# Designing a minibinder against a DUF1320 protein

A histidine on one of the target's helices lies at the heart of this site, a polar ring among leucine, methionine and phenylalanine side chains. The target is a DUF1320 domain-containing protein from Alphaproteobacteria, and the binder has 67 residues and two helices.

Target: MDQTEAPFADILAFSDGLFTRDDAALADFGEAEALALLDSGEAILEAWLEAHDQVPTDKKVEGFRLLALHKQAARGNPSFNACRETCRELVYHYNLIVLEPSDVDRGQRIRLAAMVLKHLALFVGGKLEESGLGDFCCSSRPIRQTELLDPHQNV

Starting binder: NSKAEKQLEEFQEYYRFLKEQFNKEIEEFKKTDDPKKRERIIKRIILLFKQMGETAEVIKKLEEKLQ

In silico complex, binder last:
């Protein structure tokens, strides 16, 4: 994909940049990049809402504007219920990055938060470019995928 | 469609990236004996597996469009 024409190219570049840092470099950073991760997630949802003629809310859900923006998108017309778990995972990792700065896992949390942001950018960007990807979501989970993870999975 | 082909390549590359991260977390789980850390790693593994599944479904849809 042409990076200069792709939706959210700057956000994808930001998340890709985080993957190239080792754990030591990431363990000493966090708060500003954690905020940038949240701000980027909000910008993605703002773009969805604006593309569908809505004014993004300034409200918060559970203290996070990101979750309020997703709730707004999910209740919109057309409804965007996809990526709810992705948004909640971004908030979850943000909280861990900020609240546990001395955790030895912190670098991996930052990289996973960046991956969650990348997932959101790719899926929302894909839907904005290709309306046929619509409400594709957990209703299409492959049976093989479940067997690979845990043949007895009960989620 | 050149856009769909580029999207397919992008999601295929992303799937490979997710699989790499998934395997990395599996290896970390094997090396970790702290129960609290093991629980956190399991949650990340479950998330990665779910994201891989969602990405695989997008890949399938794009492949069907390009046939």

All structures and outcomes here are computed, and none has been checked by experiment. Each variant edits the reference, the best binder so far, and is compared with it.

## Along both binder helices

What does E10Y+E25L+E57T+K61E do to the starting binder?

Prediction: The variant scores far below it and has no reliable pose. In the reference, binder Glu10 lies against target Leu122, Glu25 hydrogen-bonds to target Gln108, and Glu57 and Lys61 rest on target Phe136. Leucine cannot make that hydrogen bond, but no single edit can be blamed.

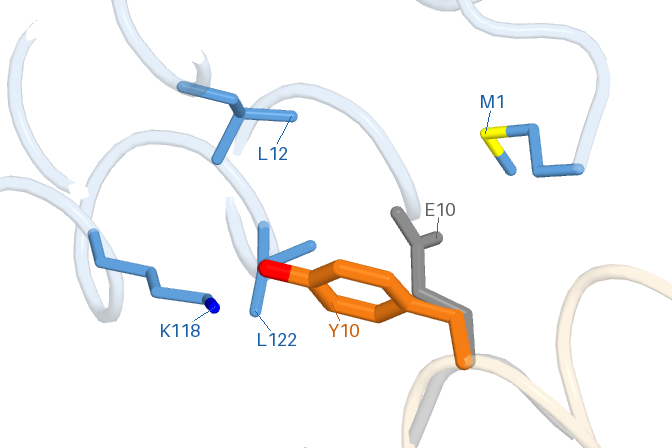
E10Y overlaid on the earlier pose near target Leu12, Lys118 and Leu122, with the old side chain gray, the new one orange and target residues blue. Only one of the repeated predictions is pictured each time, with dashes for its possible hydrogen bonds; a bond that most other predictions lack is treated as absent in the text.

How does K24N+F49E+E54I+E57P fare?

Prediction: It is much less likely to bind, by the model, which cannot place it with confidence. The edits replace binder Phe49, which touches target Gln145, and Glu54, which hydrogen-bonds to target His119. Proline may also disrupt the second helix. Binder Lys24 has no steady contact to lose.

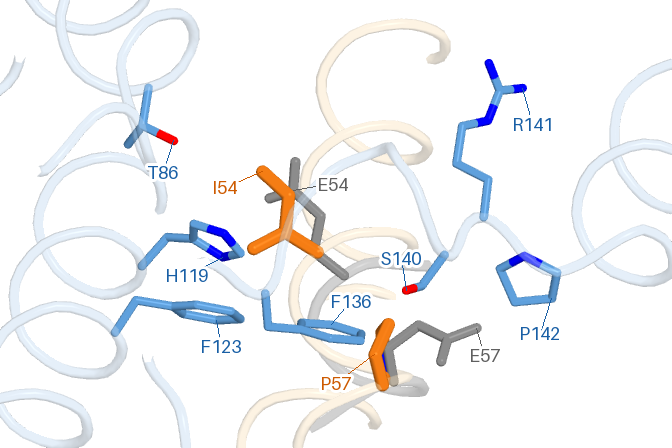
E54I and E57P overlaid on the earlier pose, with target His119, Phe123 and Phe136.

## The charged patch and the central helix

What is the effect of R40N, in the second helix?

Prediction: The edit is predicted to be beneficial, and the variant becomes the reference. Binder Arg40 forms a salt bridge with target Asp103 but also sits near the positive target Arg109. Neutral Asn40 hydrogen-bonds to target Asp105 instead, and binder Gln7 gains a hydrogen bond to the backbone of target Gly126. Relieving the repulsion plausibly outweighs losing the salt bridge.

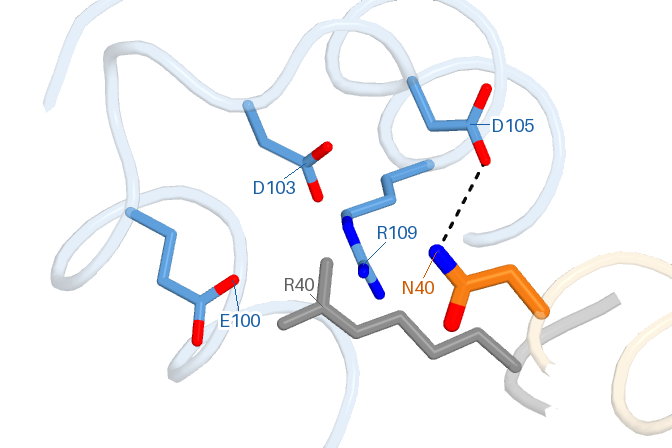
R40N with target Asp103, Asp105 and Arg109.

What about Q21K, in the first helix?

Prediction: This variant underperforms in silico. Binder Gln21 has no steady target contact, and Lys21 only grazes target Met115. The new charge finds no partner, though the contacts do not really explain the decline.

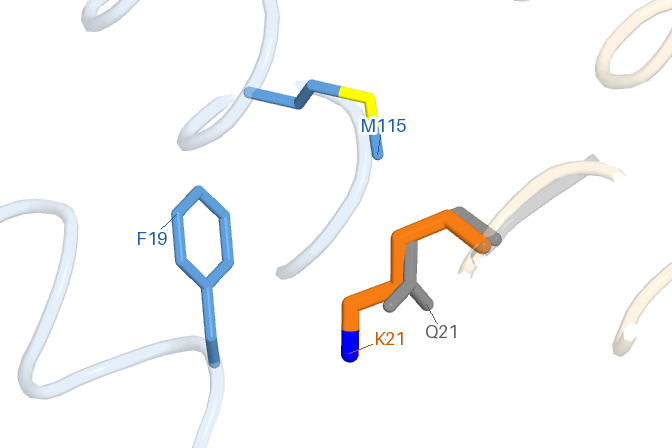
Q21K with target Phe19 and Met115.

How does the second helix respond to R44K+L48M+E54Y+V58Y?

Prediction: The combination is predicted to be strongly deleterious. Binder Lys44 stays on target Leu112 but lacks the arginine's salt bridge to target Asp105, while Met48 meets target Met115 as the leucine does. Both tyrosines keep target Phe123 and reach further: Tyr54 to target Cys137 and Cys138, Tyr58 to target Gly126 and Leu133. Position 54, however, loses its hydrogen bond to target His119. The extra packing may not repay the lost polar contacts.

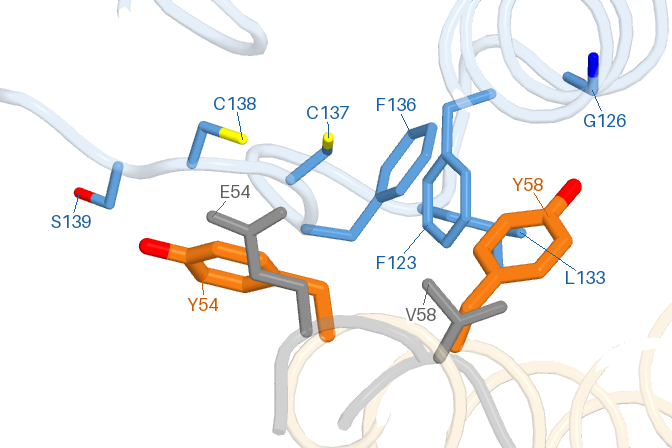
E54Y and V58Y with target Phe123, Gly126, Leu133, Cys137 and Cys138.

## The face around target His119

What follows from F11L+Y14N+L18F+L62I?

Prediction: The variant falls far below the reference, with no dependable pose. Binder Phe11 normally covers target Leu122 and Phe123, Tyr14 lies across target Lys118, His119 and Leu122, and Leu18 meets target Met115; Leu62 has no steady contact. Removing neighboring rings while enlarging position 18 may spoil the fit of the first helix.

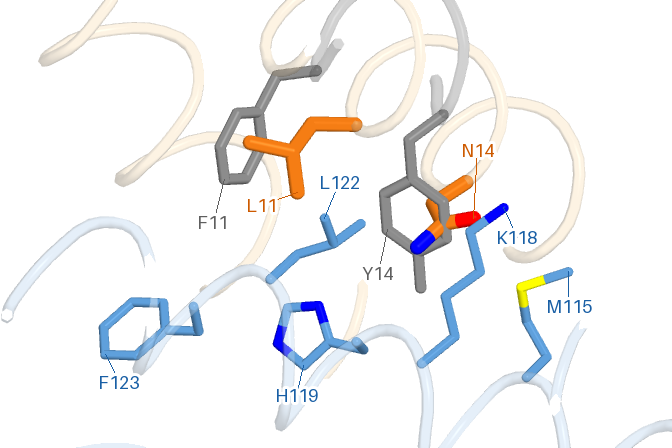
Y14N and F11L with target Lys118, His119, Leu122 and Phe123.

What happens with Y14F alone?

Prediction: By the model, the variant is less likely to bind. Binder Phe14 keeps the tyrosine's packing but has no hydroxyl to hydrogen-bond with target His119. Binder Gln51 picks up a bond to that histidine, while Leu48 leaves target Met115. The hydroxyl thus appears useful in this setting.

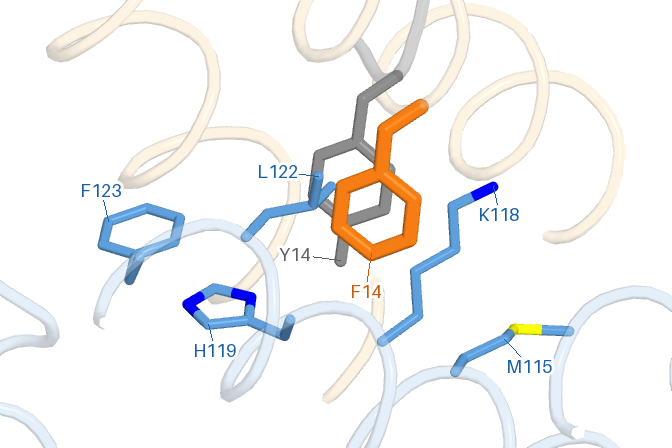
Y14F with target Lys118, His119 and Leu122.

And E25Y, further along the same helix?

Prediction: It scores below the reference. Binder Tyr25 preserves the glutamate's hydrogen bond to target Gln108 and adds packing against that residue and target Leu112. But the pose shifts: binder Glu54 reaches target Ser139, Asn40 loses target Asp105, and Leu47 leaves target Leu112. The ring's local gain seems to cost contacts on the other helix.

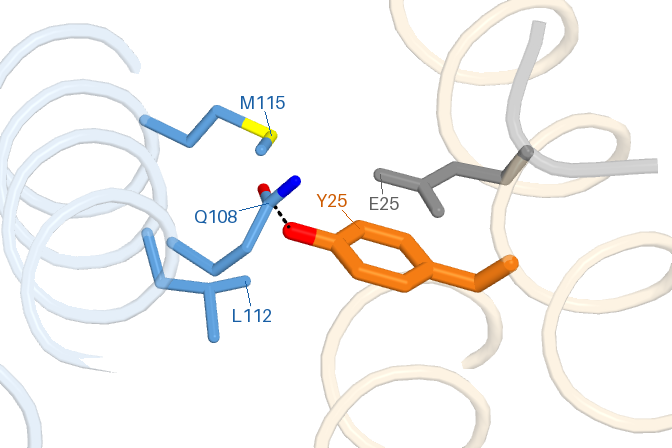
E25Y with target Gln108 and Leu112.

Where does Y14H+Q51W+L62V+K65R stand?

Prediction: It underperforms by a wide margin in silico. Binder His14 retains the tyrosine's contacts, Arg65 retains the salt bridge to target Glu130, and position 62 still has no steady partner. Binder Trp51 spreads from target His119 onto Met115 and Val116, the pose shifts, and Leu47 loses target Leu112. Crowding by tryptophan is possible, but the edit is not isolated.

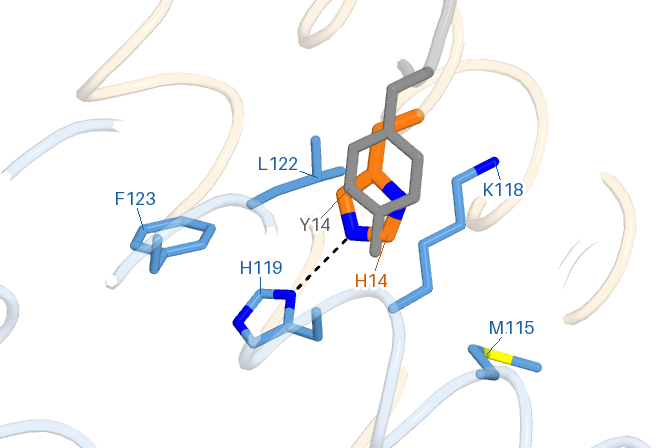
Y14H with target Lys118, His119 and Leu122.

What does L18Y do?

Prediction: This single edit is predicted to be highly deleterious. Binder Leu18 packs against target Met115, whereas Tyr18 hydrogen-bonds to target Glu89 in a different pose altogether. The larger, more polar side chain probably does not fit the original arrangement.

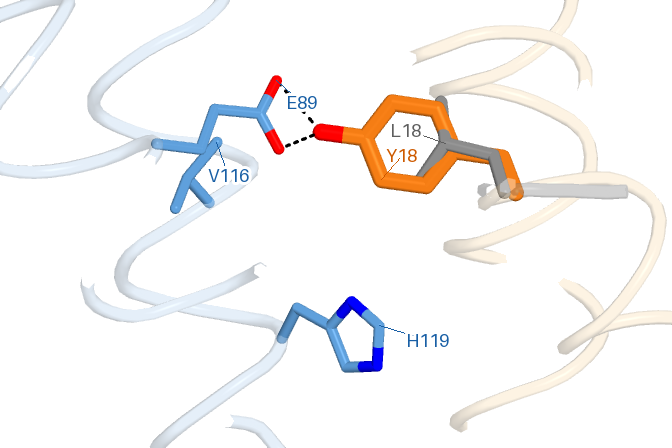
L18Y, with the old binder laid onto the new pose, near target Glu89, Val116 and His119.

## The binder's amino end and its partners

How does K6P+F11M+L18P+E54A compare?

Prediction: It is far less likely to bind, by the model, and no convincing pose emerges. Prolines, which lack the backbone hydrogen a helix needs, replace binder Lys6, which has no steady contact, and Leu18, the partner of target Met115. The variant also gives up the Phe11 ring and the Glu54 bond to target His119, so several causes are plausible.

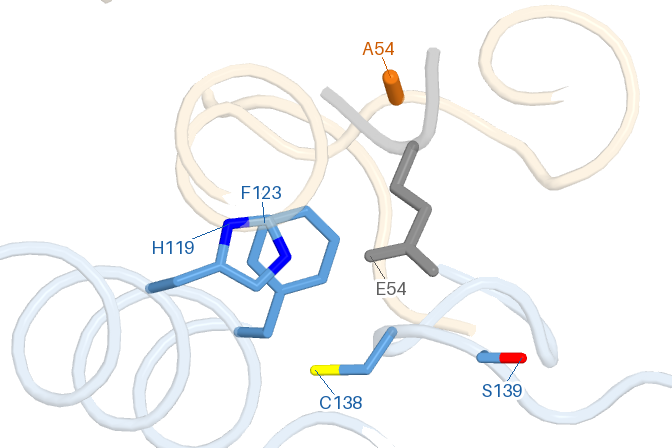
E54A overlaid on the earlier pose, with target His119, Phe123, Cys138 and Ser139.

What comes of Q7F+E10M+F11R+R44N?

Prediction: The variant scores well below the reference, and its placement is uncertain. Phenylalanine cannot form binder Gln7's hydrogen bond to target Gly126, nor asparagine Arg44's salt bridge to target Asp105. Binder positions 10 and 11 both face target Leu122, a nonpolar surface that arginine probably suits poorly.

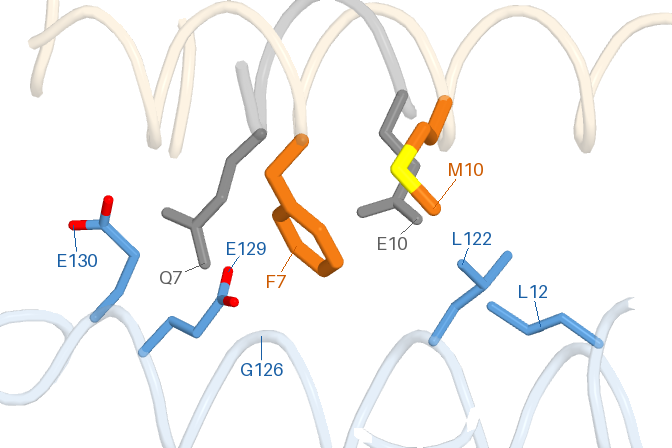
Q7F and E10M with target Leu122, Gly126 and Glu129.

What is the result of K6R+R44D+Q51M+E57Q?

Prediction: The variant outperforms the reference in silico and takes its place. Binder Arg6 makes new contacts, touching target Ala6 and forming a salt bridge with target Glu129. Binder Asp44 trades target Asp105 for salt bridges with target Arg109 and Arg144. Met51 stays against target His119, while Gln57 lets go of target Phe136.

The pose shifts, bringing binder Lys3, Leu47 and Glu54 against target Glu129, Ile143 and Ser139, respectively. The Gln7 bond to target Gly126, the Asn40 bond to target Asp105 and the Leu18 contact with target Met115 disappear. Better charge matching is a reasonable explanation, although the edits share the credit.

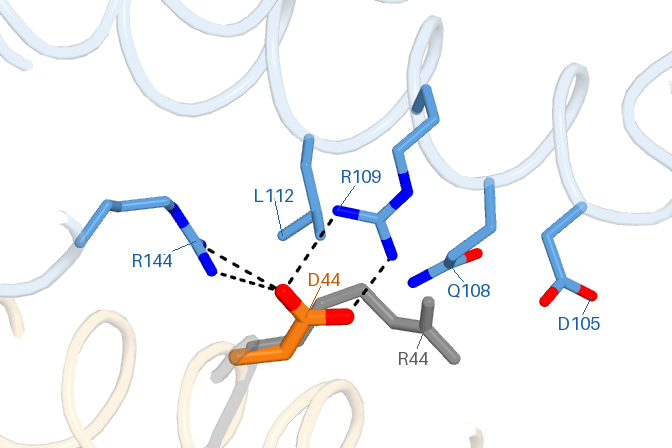
R44D with target Asp105, Arg109, Leu112 and Arg144.

## Target Lys118 and the edges of the site

How does R6L+Y14Q+K50S+L62I affect this reference?

Prediction: The set is predicted to be deleterious. Binder Leu6 touches target Glu5 and Ala6 but cannot pair with target Glu129, and Gln14 bonds to the backbone of target Met115 instead of to His119. Ser50 and Ile62 lose contact with target Ile143 and Leu133, respectively. Binder Glu13 gains a salt bridge to target Lys118 while nearing the like-charged target Asp16, and Lys65 loses target Glu130. The cost may be spread over these losses.

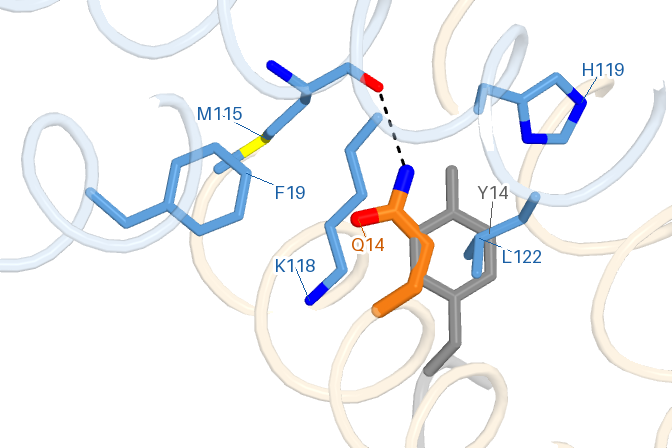
Y14Q with target Met115, Lys118, His119 and Leu122.

What about K3R+Y14N+N40L+V58F?

Prediction: It scores about level with the reference, which is retained. Binder Asn14 keeps target Lys118 and Leu122 but loses His119. Meanwhile binder Arg3 adds a salt bridge and a backbone hydrogen bond with target Glu129, Leu40 meets target Arg109, and Phe58 extends to target Gly126 and Leu133. These gains may offset the missing tyrosine, which is evidently not indispensable.

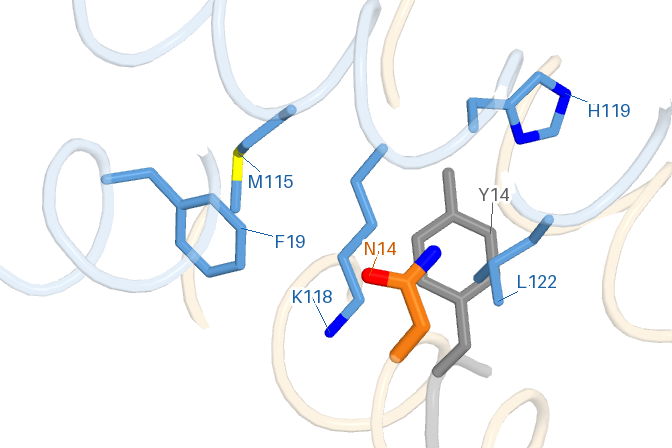
Y14N with target Lys118, His119 and Leu122.

What does F17E change?

Prediction: The edit is predicted to be neutral and is not carried forward. Binder Phe17 rests on target Phe19 and Met115. Glu17 keeps Phe19, drops Met115 and forms a salt bridge with target Lys118, but it lies near the negative target Asp16. Binder Tyr14 and Leu18 gain contacts with target Met115, and Glu54 leaves target Ser139. Gains and losses appear to cancel.

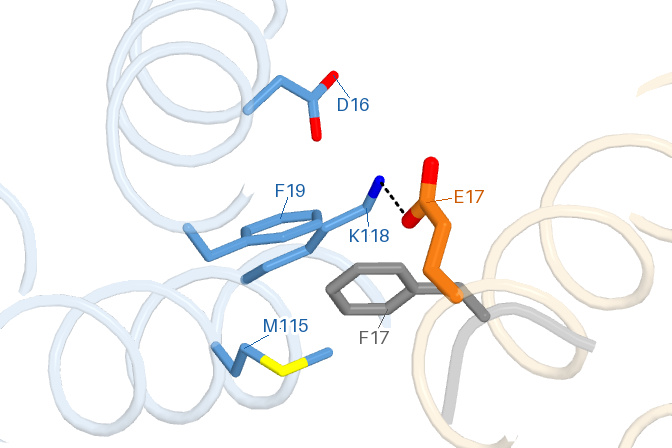
F17E with target Asp16, Phe19, Met115 and Lys118.

## The whole interface

The best design carries K6R+R40N+R44D+Q51M+E57Q. It scores far above the starting binder, and its interface is predicted with confidence.

Final binder: NSKAERQLEEFQEYYRFLKEQFNKEIEEFKKTDDPKKRENIIKDIILLFKMMGETAQVIKKLEEKLQ

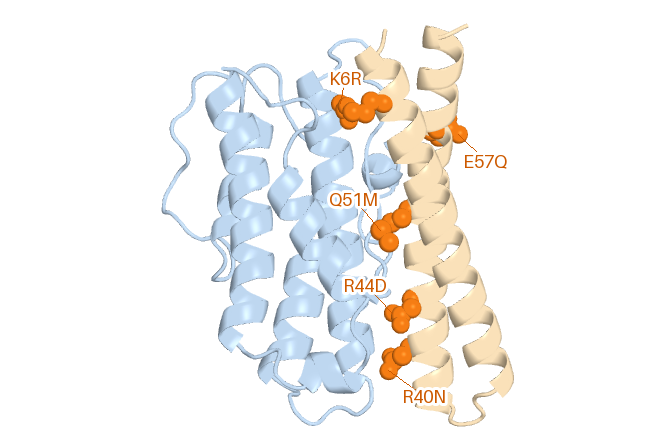
The final complex, with the target pale blue, the binder pale orange and side chains that differ from the start as orange spheres.

The predictions favor a largely nonpolar center with polar partners for target His119. Binder Phe11 and Val58 cover target Phe123, Leu48 meets target Leu112, and Met51 lies against the histidine, to which Tyr14 and Glu54 hydrogen-bond. Tyrosine is preferred to phenylalanine at position 14; the case for Phe11 and Glu54 rests on their contacts and on combined edits.

Around that center, the predictions favor matched charges: a neutral residue at binder position 40, an acid at 44 facing target Arg109 and Arg144, and basic residues at 6 and 65 facing target Glu129 and Glu130. Position 17 accepts either phenylalanine or glutamate. They disfavor arginine at 40, lysine at 21, tyrosine at 18 or 25 and, less certainly, prolines within the helices or several simultaneous changes to the central contacts.